Scientist: What surface does this nanobody cover on its target, a secreted protein or possibly one domain of it?

The target sequence is: MAYWGYFVVGRSERPLAELGALTAASGMTLLQTAPGGWQVWEYPSGDGDVGSMNALARETGAPALFGYVMNSVCVAVEAAAPQSGAWTTCLARRAMAGYLAGGPGDGEQEGLGVEDYFLTPGEAAERAVAWAAEAGHTVAPGPLAQVLGVDPDPSEPLAENLFFRFLDRLGVVPL

The starting nanobody is: QVQLQESGGGLVQAGGSLRLSCAASGNIPSIDPMGWYRQAPGKEREFVAAINGDDIPNYADSVKGRFTISRDNAKNTVYLQMNSLKPEDTAVYYCASILQGYWGQGTQVTVSS

Predicted starting complex, target first:
Amino acid sequence: MAYWGYFVVGRSERPLAELGALTAASGMTLLQTAPGGWQVWEYPSGDGDVGSMNALARETGAPALFGYVMNSVCVAVEAAAPQSGAWTTCLARRAMAGYLAGGPGDGEQEGLGVEDYFLTPGEAAERAVAWAAEAGHTVAPGPLAQVLGVDPDPSEPLAENLFFRFLDRLGVVPL
Amino acid sequence: QVQLQESGGGLVQAGGSLRLSCAASGNIPSIDPMGWYRQAPGKEREFVAAINGDDIPNYADSVKGRFTISRDNAKNTVYLQMNSLKPEDTAVYYCASILQGYWGQGTQVTVSS
Repeated sequence: MAYWGYFVVGRSERPLAELGALTAASGMTLLQTAPGGWQVWEYPSGDGDVGSMNALARETGAPALFGYVMNSVCVAVEAAAPQSGAWTTCLARRAMAGYLAGGPGDGEQEGLGVEDYFLTPGEAAERAVAWAAEAGHTVAPGPLAQVLGVDPDPSEPLAENLFFRFLDRLGVVPL
Repeated sequence: QVQLQESGGGLVQAGGSLRLSCAASGNIPSIDPMGWYRQAPGKEREFVAAINGDDIPNYADSVKGRFTISRDNAKNTVYLQMNSLKPEDTAVYYCASILQGYWGQGTQVTVSS
């Protein structure tokens, strides 16, 4: 079964679902925790929007991010941290390009590419290093850029697995 | 599911202005870029403008400097301000949720010379 929905990631002593930044996502389910107070919550997209990662980062005082998984084939990522700010990127960029090209159903229009909406793997890796530093982790940009640049075969493992690999490279939710 | 409804179309003389609105009946994820497309008689549908989750707009070359897209997430609404309209802007204008693939029914814009 393909997944459409969010994984929301943040650090807090309280359940993220109780925080003001996430009140619109009242039906979230805790998926797992990690050392240092890190939490991963899931929220199916049919139940609405989760809220702003910039707002979550401000409320918790810690880095926050979500992955919006689309049909288990790609992920739109929104990330924020109190000092280094907010940014967006994606995972499985070839599949994401299919959703962006000419809007639904066409695929032939010029002028819309992944880079019009999302940071490149290199740009996102630089932002992710700063994000991870605010989480207390020193990480290298190379492994981050590698995950951000992966284009799995459509018959390959689900895009949500790529998202958790990205979390591992950030150092906040180890595999 | 989510329905998109365009409004604000009509007949206008060349050089005039129109403001299109697109209201969503339910939640569209803020990460999902919202866009405007248009289709003139006998032509393929073409991209006009889009706005992403960071409120960064993108425009087709043919409308840059004349059209402005904006989003009001509190109202679940996207706008297209169209200035300095030309007869070649005549088309049915469609609103879309780009990542989720929802389309509106379209609103007619007719620019007379």

Colleague: It covers a largely hydrophobic face formed by target strands carrying F66, Y68 and M70 and helices carrying L100 and Y117, with an acidic loop around D49 at the edge. Numbering is sequential along each chain, not an antibody scheme. All structures and outcomes here come from comparing computed interfaces, not from measurement. Each round changes the best design so far, which is the reference.

Scientist: What does the swap L99E do in CDR3?

Colleague: Binder L99 rests against target M70 and L100. Glutamate is strongly disfavored by the calculation, and the starting design remains the reference. The variant cannot be placed reliably, probably because burying a charge among those nonpolar side chains is costly.

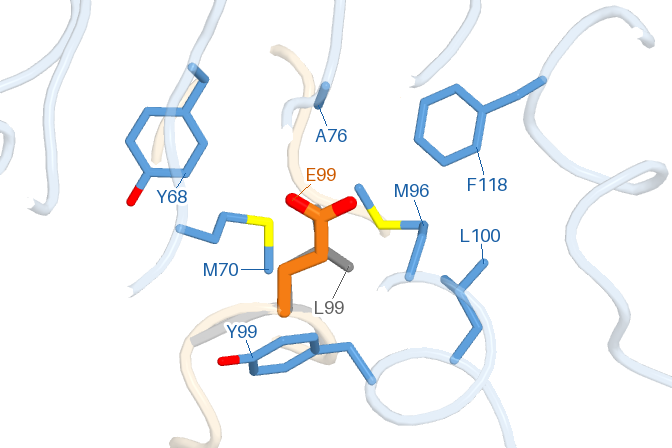
L99E overlaid on the earlier pose near target M70 and L100, with the old side chain gray, the new one orange and target residues blue. Dashes in these pictures mark polar contacts in a single prediction; only those that persist from model to model count as bonds in the text.

Scientist: And N52Q, in CDR2?

Colleague: Binder N52 only grazes target Y117. The swap is predicted to improve binding and enters the reference. Q52 lies against Y117, although binder L99 loses contact with target L100. The extra methylene plausibly gives the side chain enough reach to meet the ring.

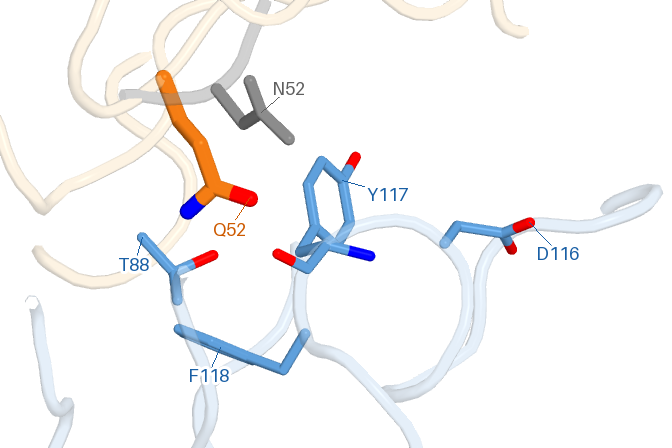
N52Q beside target Y117 and F118.

Scientist: How about I31V in CDR1?

Colleague: Binder I31 sits on target F66, Y68 and T88. Valine is predicted to impair binding, so isoleucine stays. V31 keeps both rings and trades T88 for A76, while binder S30 loses a hydrogen bond to target D49 and gains one to E78. The smaller side chain may fill this patch less well.

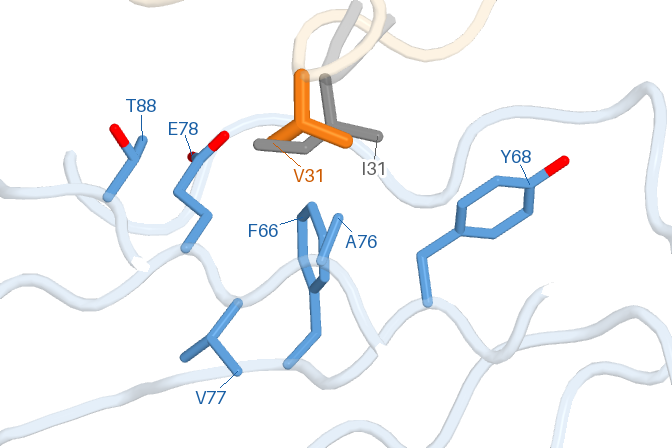
I31V among target F66, Y68, A76 and T88.

Scientist: What happens with Q52G/G53R?

Colleague: Binder Q52 leans on target Y117, and G53 has no consistent partner. The calculation is roughly indifferent to the pair, so the reference stands. R53 forms a salt bridge with target E78, but G52 hardly reaches Y117 and the binder shifts. A gain and a loss may cancel, though neither is isolated.

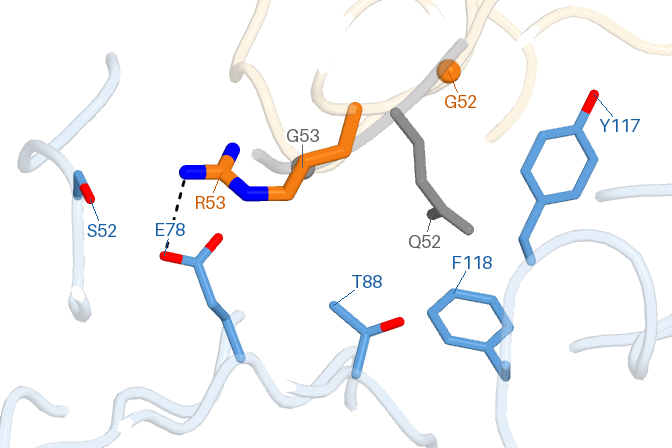
Q52G/G53R with target E78, T88 and Y117.

Scientist: What about S30N?

Colleague: Binder S30 hydrogen-bonds to target D49 through both backbone and side chain. The swap is predicted to impair binding greatly. N30 makes neither bond and only brushes D49. Serine's short hydroxyl probably fits a geometry that the longer amide cannot reproduce.

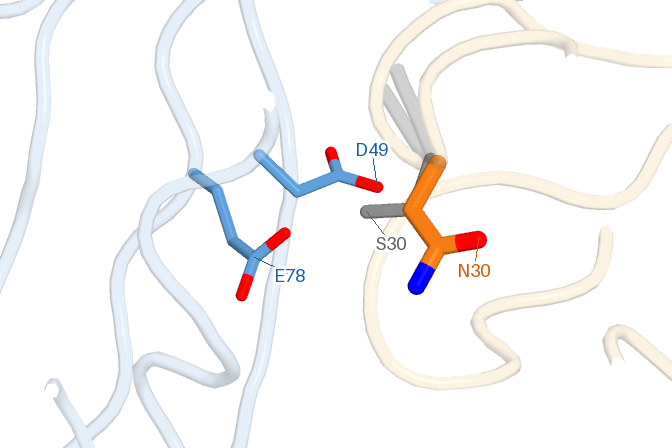
S30N near target D49 and E78.

Scientist: How does I28T/L99D fare?

Colleague: Binder I28 has no lasting contact, while L99 now touches target M70 and F118. The pair is strongly disfavored by the calculation, and no dependable binding arrangement emerges. The resemblance to L99E suggests that an acid at 99 is the problem, but I28T could contribute.

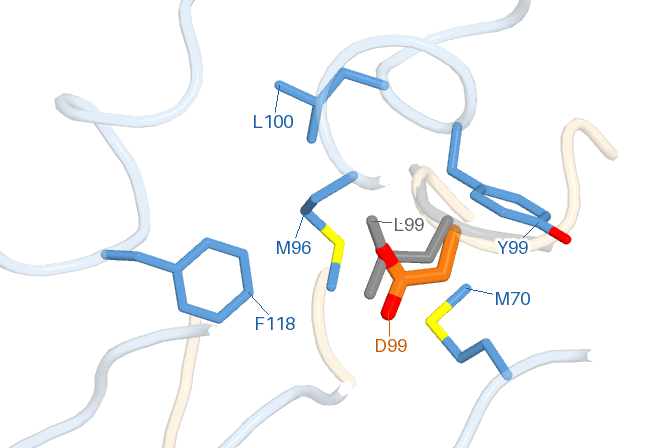
L99D overlaid on the earlier pose near target M70, L100 and F118.

Scientist: And L99F/Q100R?

Colleague: Binder L99 contacts target M70 and F118, and binder Q100 hydrogen-bonds to target Y68. Together the swaps are predicted to improve binding greatly, and both join Q52 in the reference. In a shifted pose, F99 nestles among target M70, M96, Y99, L100 and F118. R100 lies against target W4 and G46, hydrogen-bonds to the G46 backbone and forms a salt bridge with D47. The ring probably fills the hydrophobic pocket more fully while arginine complements the acidic loop, but the credit cannot be divided.

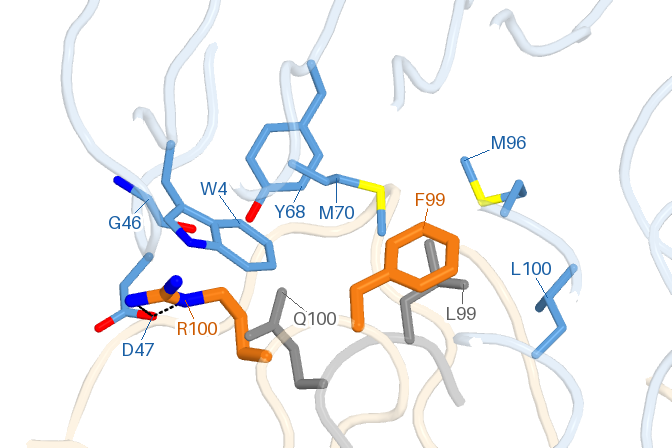
L99F/Q100R with target W4, G46, D47, M70 and M96.

Scientist: What does P29N do in CDR1?

Colleague: Binder P29 rests on target D47 and Y68. Asparagine is strongly disfavored by the calculation. It hydrogen-bonds to target Y68 and the G46 backbone and touches D49, yet binder F47, I56 and N58 each lose a contact elsewhere. Proline's rigidity may hold the loop in a shape worth more than the new bonds.

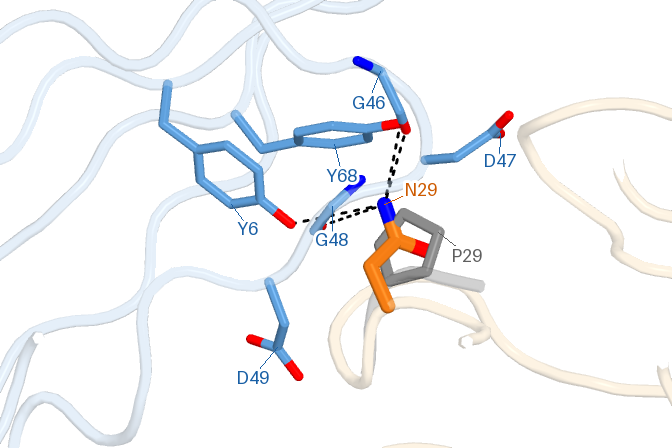
P29N near target G46, D47, D49 and Y68.

Scientist: How about Y102F in CDR3?

Colleague: Binder Y102 lies against target D47 and hydrogen-bonds to it. The swap is predicted to impair binding. F102 scarcely meets D47, and since only the hydroxyl is removed, the lost hydrogen bond is the likely cause.

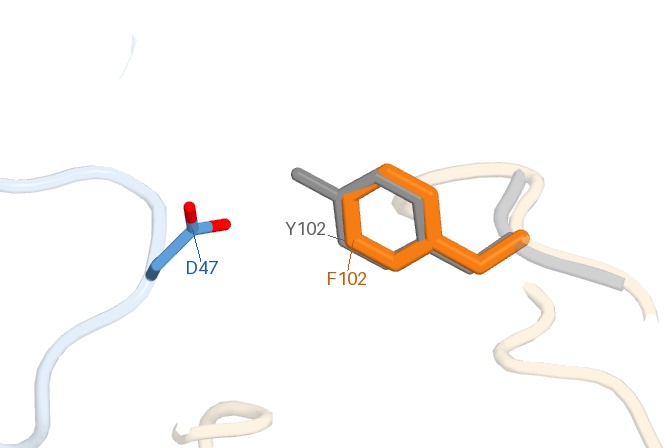
Y102F beside target D47.

Scientist: What comes of the round with I31F/R100K?

Colleague: Binder I31 contacts target F66 and Y68, while R100 engages target W4, G46 and D47. The pair is predicted to impair binding severely. F31 adds target Y6, K100 keeps only the salt bridge, and the pose shifts, with binder F47 leaving target G111 and L112. Either the bulkier ring or the loss of arginine's broad guanidinium group could be responsible.

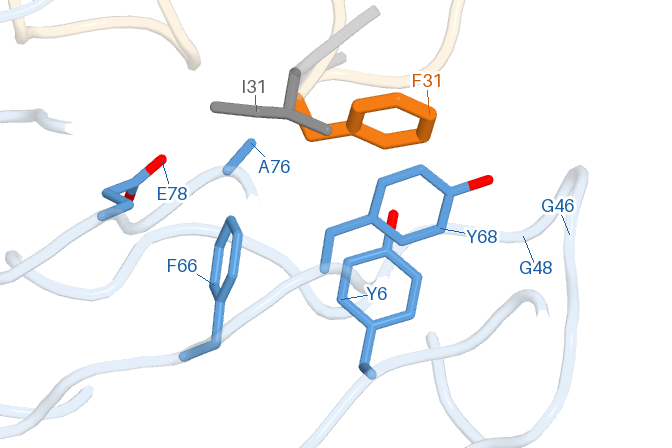
I31F among target Y6, F66 and Y68.

Scientist: And P57T/N58K in CDR2?

Colleague: Binder P57 has no regular partner, while N58 touches target L112, D116 and Y117 and hydrogen-bonds to Y117. Predicted binding is essentially unchanged, and neither swap is kept. T57 skims Y117, and K58 gives up Y117 while forming a salt bridge with D116, perhaps an even trade.

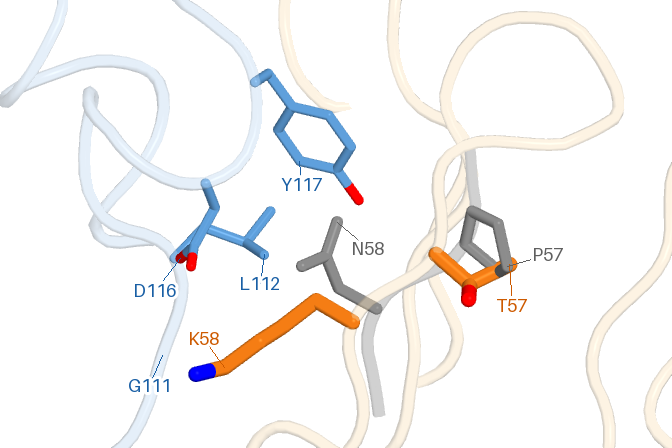
P57T/N58K near target L112, D116 and Y117.

Scientist: What about P33L/I51F?

Colleague: Binder P33 sits against target Y117, which binder I51 only grazes. The calculation shows no real preference, so the reference holds. L33 keeps the Y117 contact and F51 finds no steady partner. Binder N27 gains hydrogen bonds to target D47 and D49, possibly offsetting contacts lost by binder I56 and N58.

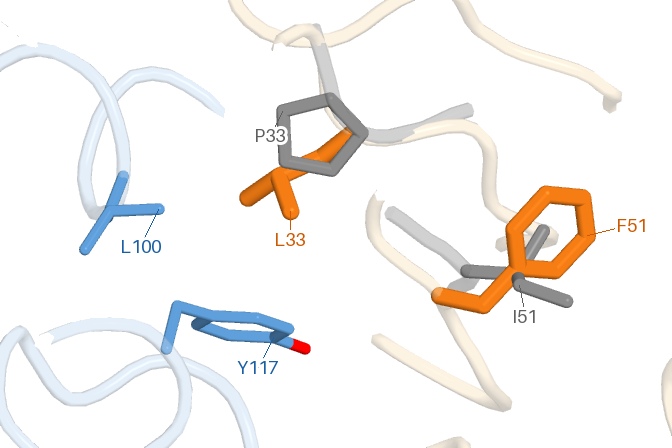
P33L/I51F with target L100 and Y117.

Scientist: How does P33I fare?

Colleague: It replaces that same proline against target Y117. The swap is favored by the calculation and is carried forward. I33 still meets Y117, while binder Q52 gains target F118, and binder N58 gains target G111 and a hydrogen bond to the D116 backbone. N58 loses L112 and its bond to Y117, and binder F99 loses target Y99. The branched side chain may settle neighboring CDR2 differently, but the contacts give no clear explanation.

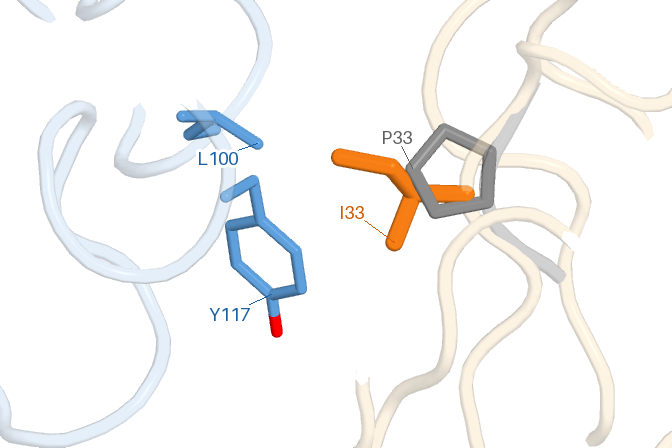
P33I beside target L100 and Y117.

Scientist: What does I31N do?

Colleague: Binder I31 still lies on target F66 and Y68. Asparagine is predicted to impair binding sharply. N31 touches target Y6 and F66, the binder moves, and both this position and binder P29 lose Y68. A polar amide is probably a poor substitute for hydrocarbon on this aromatic patch.

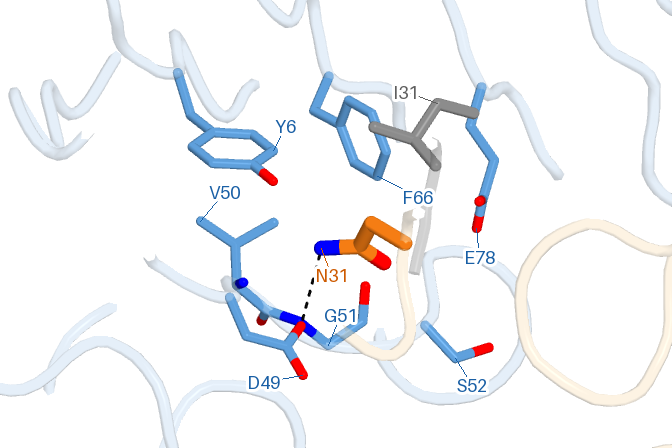
I31N near target Y6, D49 and F66.

Scientist: And Y102W?

Colleague: Binder Y102 offers its hydroxyl to target D47. Tryptophan is heavily disfavored by the calculation. W102 makes little contact with D47, and binder R100 no longer lies against target G46, among other losses. As with phenylalanine, the missing hydroxyl probably matters, and the larger ring may also disturb its neighbors.

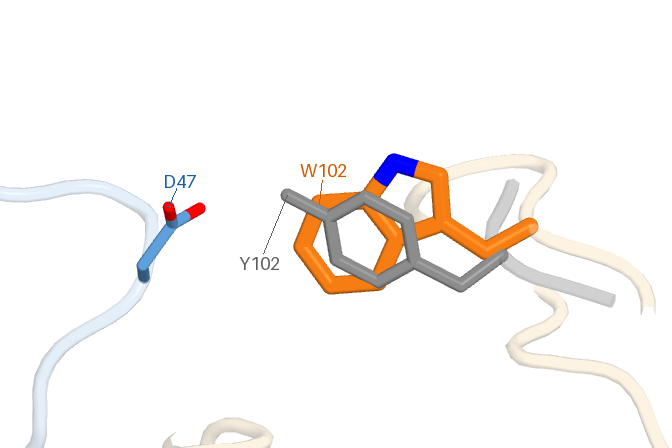
Y102W next to target D47.

Scientist: What happens with N58L?

Colleague: Binder N58 contacts target G111, D116 and Y117 and hydrogen-bonds to the D116 backbone. Leucine is predicted to impair binding. It still touches D116 and Y117, but its side chain cannot hydrogen-bond, and binder Q52 and I56 each lose a contact. A polar group seems useful here, consistent with lysine being tolerated in P57T/N58K.

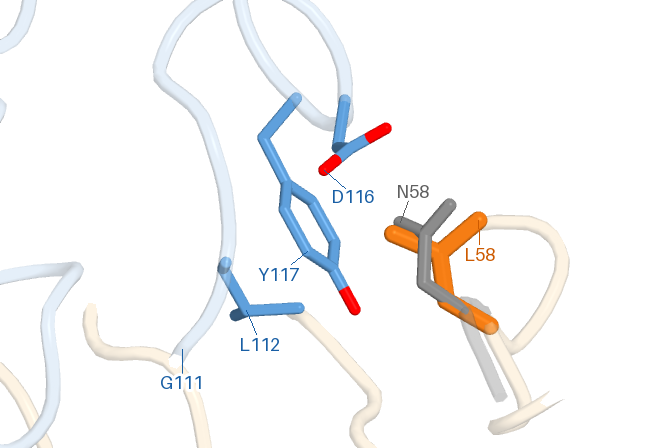
N58L with target G111, D116 and Y117.

Scientist: How about A50V/I98P?

Colleague: Binder A50 is only just in reach of target Y117, and binder I98 rests on target L100. The pair is strongly disfavored by the calculation. There is no trustworthy pose from which to read contacts. Proline might distort CDR3, or valine might crowd CDR2.

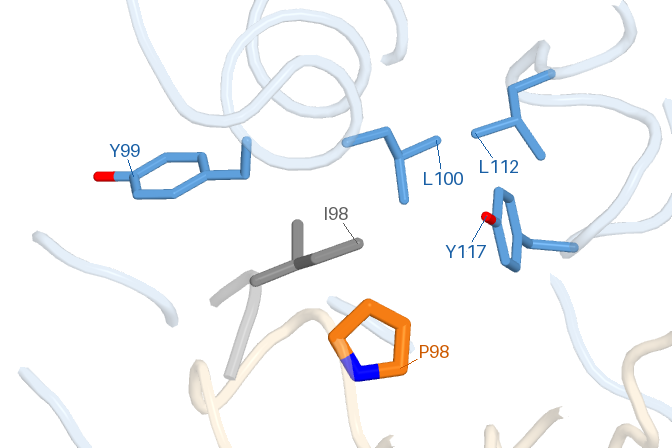
I98P overlaid on the earlier pose near target Y99, L100 and Y117.

Scientist: Which design comes out best overall?

Colleague: The one carrying P33I/N52Q/L99F/Q100R. It is predicted to improve binding greatly over the start, and its interface is modelled with confidence.

Its sequence is: QVQLQESGGGLVQAGGSLRLSCAASGNIPSIDIMGWYRQAPGKEREFVAAIQGDDIPNYADSVKGRFTISRDNAKNTVYLQMNSLKPEDTAVYYCASIFRGYWGQGTQVTVSS

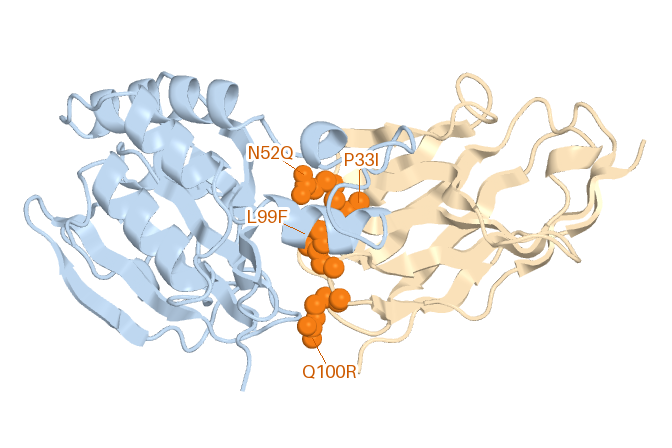
The final complex, with the target pale blue, the binder pale orange and the side chains changed by P33I/N52Q/L99F/Q100R as orange spheres.

Scientist: So what does this target want from a binder?

Colleague: The predictions favor well-fitted hydrophobic side chains at the center: binder I31 on target F66 and Y68, binder I98 on target L100, and binder F99 among target M70, M96 and F118. Along the target's acidic loop they favor specific hydrogen-bond donors, with binder S30 on D49 and binder R100 and Y102 on D47, beside a rigid P29. The gain from F99 and R100 is established only for the pair. Around target Y117, they favor branched isoleucine at binder position 33, glutamine's reach at 52 and a polar side chain at 58.

They disfavor an acid at binder position 99, a smaller or polar residue at 31, asparagine at 29 or 30, leucine at 58, and rings without the hydroxyl at 102. I31F/R100K and A50V/I98P are disfavored as pairs. A new salt bridge or hydrogen bond does not guarantee a predicted gain when existing contacts are lost with it.